# A minibinder against a Pseudomonadota Lrp/AsnC family transcriptional regulator

Target sequence: MKIDRVQRQLLSELQLNARVSNQELADRVGLSVSPCWRRVRDLETSGLIKRYVAVLDRRKLGLGTCVLVNLQLKTHDARVTDQVERHIHSRREIVECYALSGDSDYMLKVFLPDVESYAMFMHSFLLKLPEVATVRSVVALREVKHDTALPI

Starting binder: DEEVKDLSKEELAEAVEKLVKEQGDEENLQILQIYIDKLNYYKRHGDKEEFEKYFKQFKEFYKELKKQ

All structures and outcomes described here were predicted by a model, and none was measured in an experiment.

## The contact faces of binder helices 3 and 4

The first variant carried K38S, and the bottom line was much poorer predicted binding. In the parent, the starting design, this helix 3 lysine lay against the target's V115 and V139 and hydrogen-bonded to the backbone of its G64. With serine, the model could not place the binder reliably. Lysine offers a long hydrocarbon stem with a donor at the tip, and serine was probably too short to fill either role.

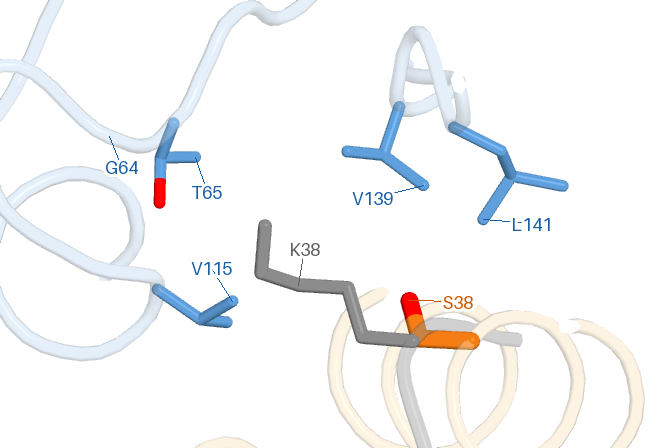
K38S beside target G64, T65, V115 and V139, with the old side chain gray, the new one orange and target residues blue. The close-ups each come from a single predicted structure, whose polar contacts are dashed; only those that persist from model to model count as bonds in the text.

Within the binder, the E27H replacement left predicted affinity essentially unaltered. Histidine rested against the target's M122 and L127 just as glutamate had, and binder Q57 picked up a hydrogen bond to target D114. This nonpolar patch seemed to have no particular need for the acid, and E27 was kept.

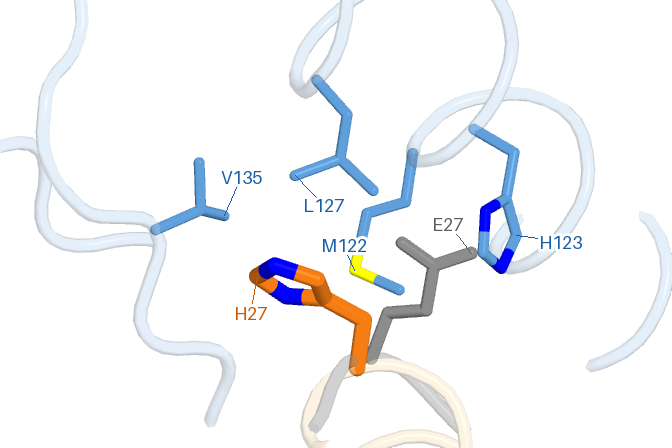
E27H with target M122, H123, L127 and V135.

K53E, on helix 4, appeared detrimental to modelled binding. The lysine had only grazed the target's P113. Glutamate made no lasting contact, and binder Q57 came away from target D114. A new negative charge near that aspartate may have been unwelcome, though the contacts did not establish this.

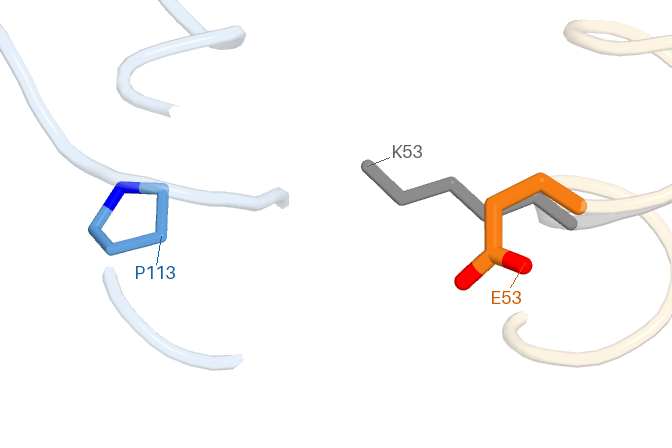
K53E near target P113.

For Q30I, the prediction came down to poorer binding. The helix 3 glutamine had hydrogen-bonded to the backbone of target strand residues V135 and S137, and to the S137 side chain. The variant had no dependable docked arrangement. An exposed strand backbone needs polar partners, which isoleucine cannot supply.

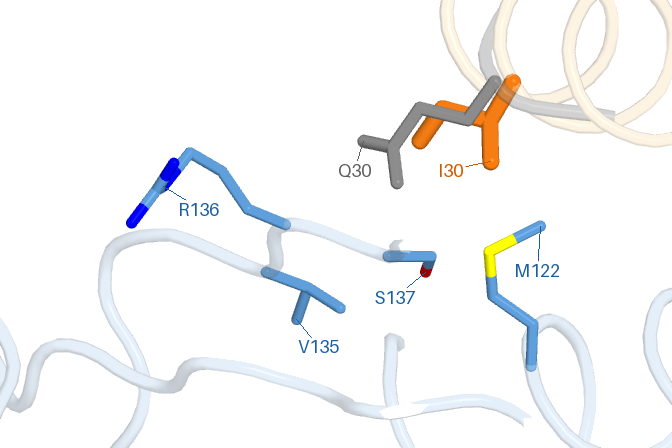
Q30I with target M122, V135, R136 and S137.

Q57L decreased the binder's predicted affinity. Glutamine had leaned on the target's D114, whereas leucine found no consistent partner. The hydrogen bonds from binder K38 to target G64 and from binder Y54 to target T65 also went, along with Y54's contact with D114. A greasy side chain probably suited this acidic spot badly and unsettled its neighbours.

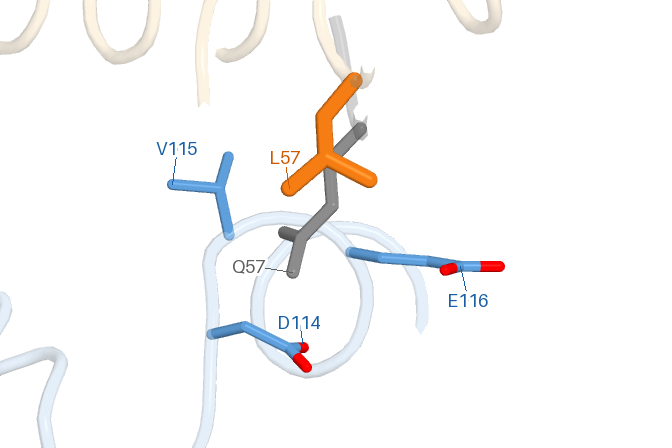
Q57L beside target D114, V115 and E116.

I34R looked severely detrimental to computed binding. The helix 3 isoleucine had nestled among the target's V115, Y118 and V139, and with arginine the complex could not be modelled with confidence. Forcing a long, charged side chain into that hydrophobic site was the likely cost.

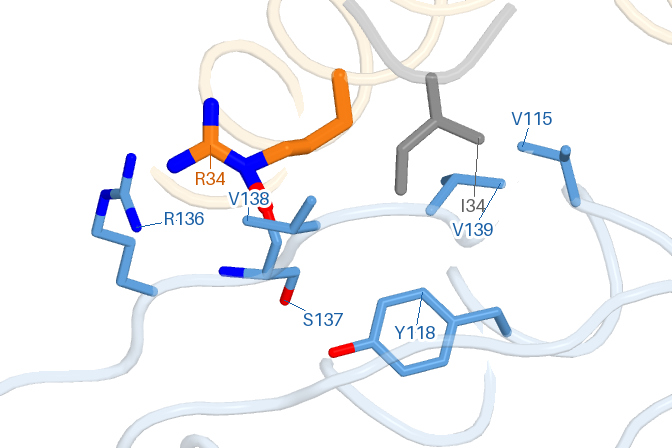
I34R with target V115, Y118, V139 and neighbouring strand residues.

## Helix 4 and its neighbours on helix 3

The net result of E60R was improved predicted binding. The helix 4 glutamate had no regular partner on the target, but arginine formed a salt bridge with target E116, and binder Q57 gained a hydrogen bond to target D114. A long, positive side chain evidently complemented this acidic stretch. This variant became the parent.

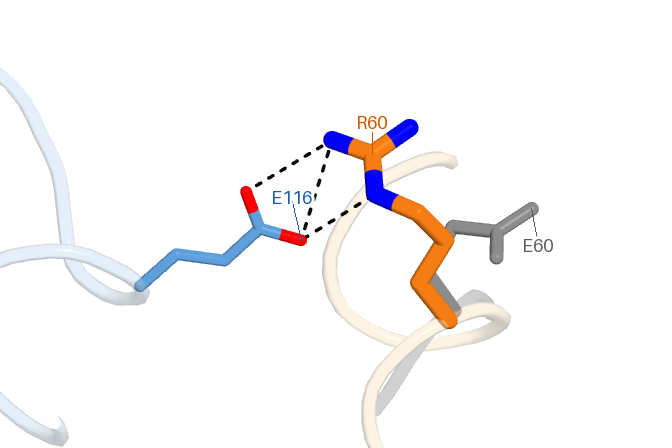
E60R beside target E116.

In that parent, Y54F sharply decreased predicted affinity. The helix 4 tyrosine had hydrogen-bonded to the target's T65 while lying against its D114 and V115. Phenylalanine retained only the V115 contact. Since the two side chains differ by just a hydroxyl, that group probably helped seat the ring as well as bonding to T65.

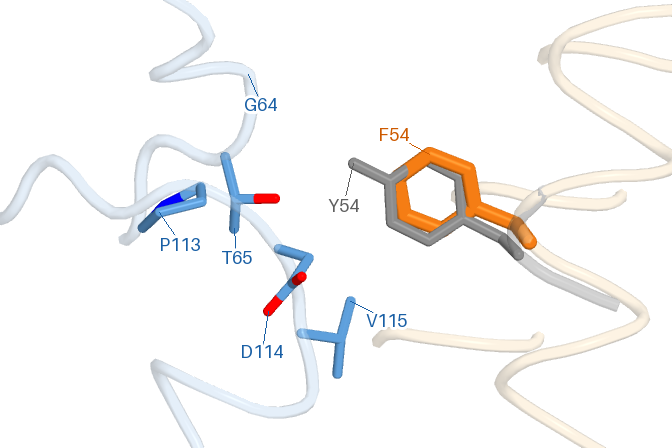
Y54F with target G64, T65, P113, D114 and V115.

The combination I34L/Y35V/Y41W/K53R appeared highly detrimental to predicted binding, and gave no trustworthy placement. In the parent, I34 had filled the hydrophobic site, Y35 had touched target V115, and K53 had brushed target P113. Binder Y41 had lain along target L141 and R142, hydrogen-bonding to the latter. The replacements were mostly chemically similar but different in shape, and the loss could not be assigned to any one of them.

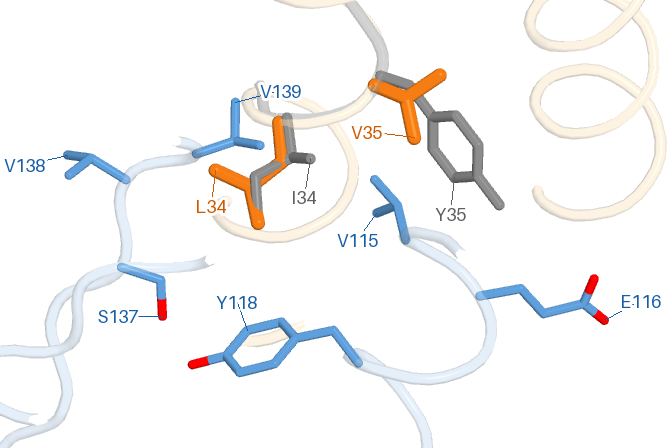
I34L and Y35V with target V115, E116, Y118 and V139.

E27D/I34Q/E50D/Q57D came out with far poorer predicted binding, again without a reliable complex. Binder E27 had touched target M122 and L127, and E50 had only skimmed target R59. Putting a polar amide at hydrophobic position 34 was one plausible cause. Another was placing an acid at 57, where glutamine had contacted the target's acidic D114 and E116. This variant could not separate them.

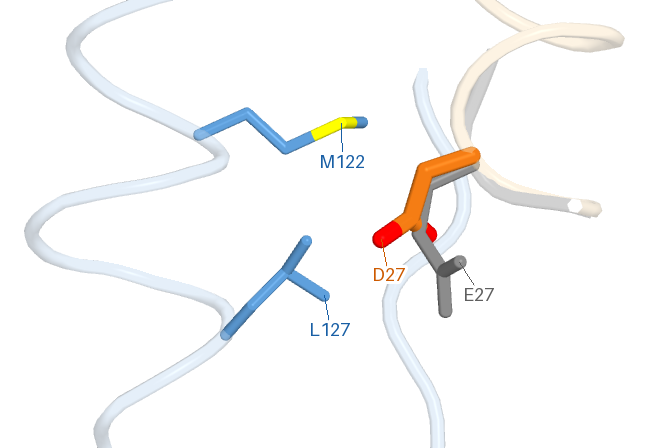
E27D near target M122 and L127, with the variant superimposed on the parent's pose.

## The periphery and the L127 patch

On binder helix 1, E2D made no real difference to predicted affinity. Neither acid engaged the target, so shortening the side chain had little to disturb. Binder E27 gained a contact with target H123 without evident benefit, and the replacement was not kept.

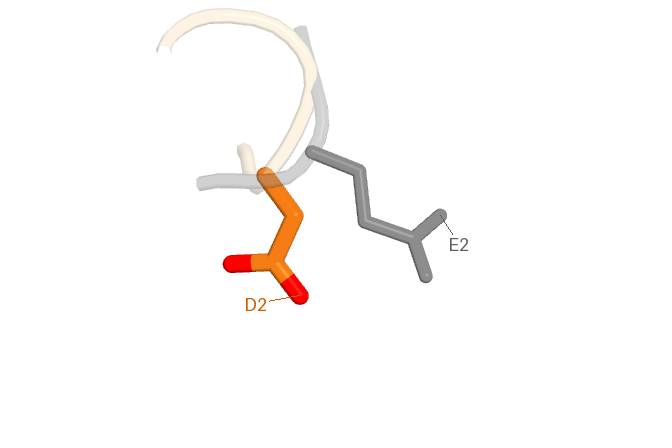
E2D, with no target residue near enough to draw.

V20L, on helix 2, appeared beneficial to modelled binding. Neither valine nor leucine had a persistent target contact. Elsewhere, binder N28 gained a hydrogen bond to target H123, while binder E27 lost touch with target M122. The larger side chain may have adjusted the binder's internal packing and thus the start of helix 3, but that link was only an inference. V20L joined E60R in the parent.

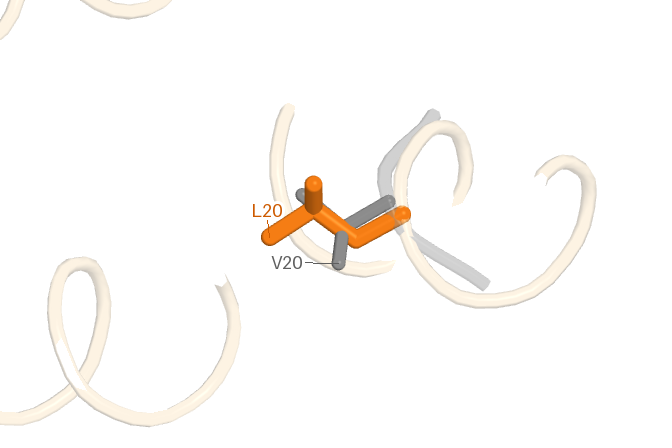
V20L, with no target residue within drawing range.

The bottom line on E50R was that predicted binding stayed about the same. The helix 4 glutamate had no sustained contact in this parent, and arginine brought a positive charge close to the target's R59. Any repulsion was apparently tolerated, and the parent stayed as it was.

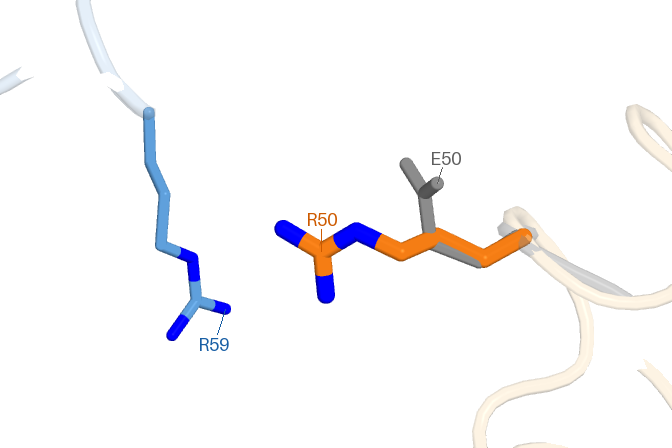
E50R near target R59.

Together, L7M/E27P/E50R/F58M increased the binder's predicted affinity. Proline touched target L127, as glutamate had. Position 7, in a loop, and positions 50 and 58, on helix 4, stayed clear of the target before and after, so the contacts did not explain the gain. Proline can suit the first turn of a helix, and the methionines may have altered internal packing, but neither idea was tested separately. E50R alone had been neutral. All four replacements were carried forward.

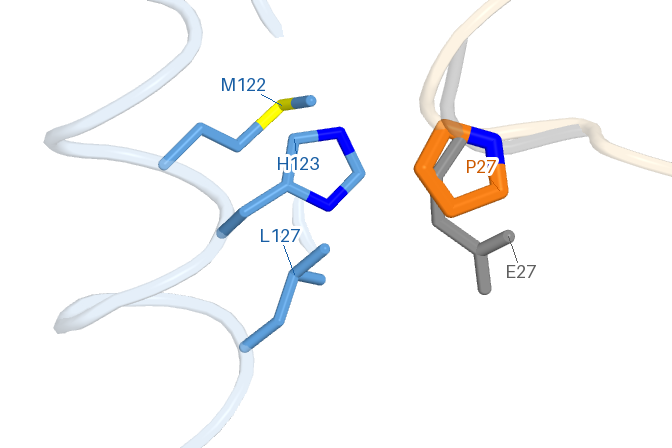
E27P with target M122, H123 and L127.

## Around the target's T65 and S137

D37N/K38L/Y54F/R60Y appeared very damaging to predicted binding. Binder K38, which in this parent hydrogen-bonded to both G64 and T65 of the target, gave way to a leucine lying against target V139 and L141. F54 lacked the T65 bond and only grazed target V115, Y60 lost the salt bridge to target E116, and position 37 remained marginal. Binder Q57 also left target D114. Y54F had already been costly alone, but its share of this broad loss of polar contacts was unclear.

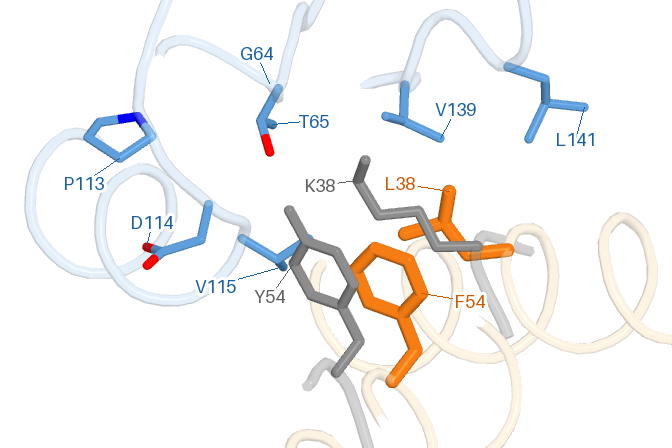
K38L and Y54F with target G64, T65, D114, V115, V139 and L141.

Taken alone, K38L also gave much poorer predicted binding. Leucine again settled against target V139 and L141, giving up the contacts with G64, T65 and V115. Binder Y54, though unchanged, lost its hold on target T65, D114 and V115, and a new contact between binder P27 and target M122 did not compensate. Together with the serine result, this suggested that position 38 needed both reach and a polar tip, and that it helped keep Y54 in place.

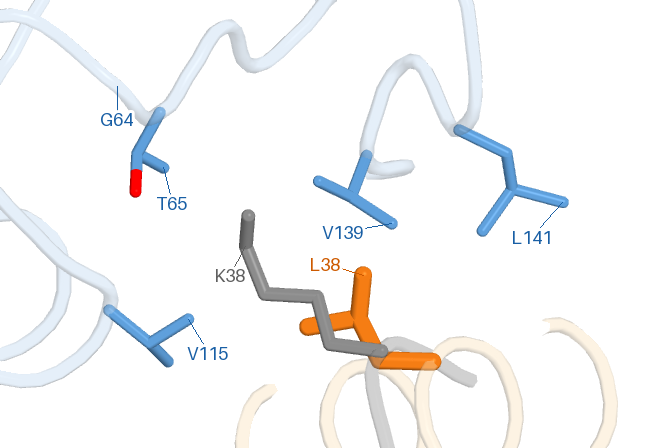
K38L with target G64, T65, V115, V139 and L141.

In the current parent, Q30I greatly decreased predicted affinity. Isoleucine only skimmed target V135 and S137, where glutamine had made hydrogen bonds and also leaned on target R136. Binder K38 and Y54 both lost their bonds to target T65. As with the earlier loss from this replacement, the amide seemed necessary, perhaps to hold helix 3 in register along the strand.

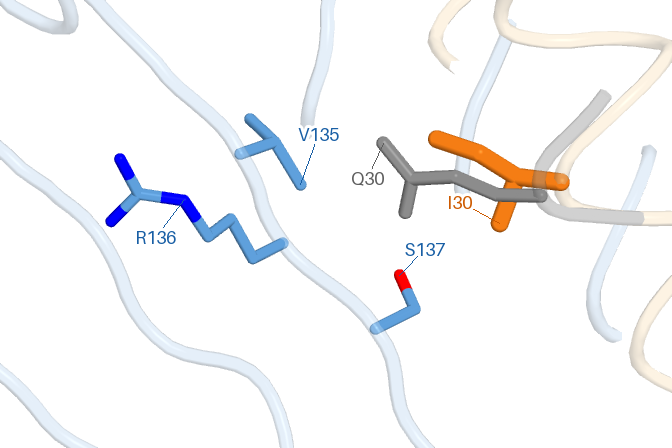
Q30I beside target V135, R136 and S137.

Y54K appeared detrimental to computed binding. Lysine made only glancing contact with target D114 and V115 and did not reproduce the bond to T65. Binder K38 lost its contact with target V139, and binder Q57 left D114. Like phenylalanine, lysine could not stand in for a hydroxyl held on a rigid ring, although the contacts did not explain why its penalty, in a different parent, was milder.

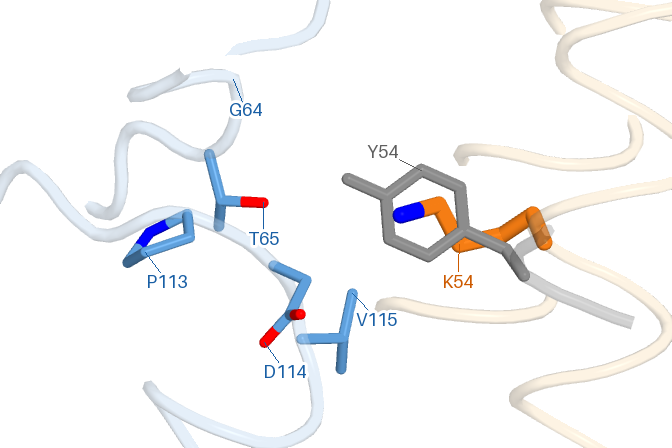
Y54K with target G64, T65, P113, D114 and V115.

## What this target wants from a binder

The best design overall carried L7M/V20L/E27P/E50R/F58M/E60R. Its predicted binding was far better than that of the starting design, and its interface was modelled with confidence.

Final binder: DEEVKDMSKEELAEAVEKLLKEQGDEPNLQILQIYIDKLNYYKRHGDKERFEKYFKQMKRFYKELKKQ

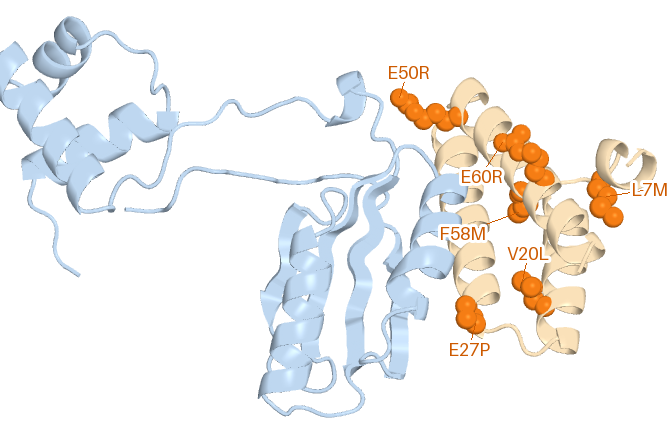
The final complex, with the target pale blue, the binder pale orange and side chains that differ from the start as orange spheres.

The predictions favor a hydrophobic centre held in place by specific polar contacts. On binder helix 3, position 34 is best served by isoleucine against target V115, Y118 and V139, with I31 alongside on target Y118, A119 and M122. Position 30 calls for glutamine to bond with the target strand at V135 and S137. Position 38 calls for lysine, whose stem covers the target valines and whose tip reaches G64 and T65. Binder N28, Y35 and Y41 extend the interface to target H123, V115 and L141/R142 respectively, although they, like I31, were never replaced singly.

On helix 4, the predictions favor tyrosine at 54 for target T65, glutamine at 57 for target D114, and arginine at 60 for target E116. Binder positions 2, 27 and 50 look more permissive, and leucine at 20 is favored despite making no steady direct contact.

The computed results argue against a charge at binder position 34, an acid at 53, a short side chain at 38, and purely nonpolar replacements at 30, 38, 54 or 57. Those polar residues appear to support one another, since replacing one often cost its neighbours their contacts too.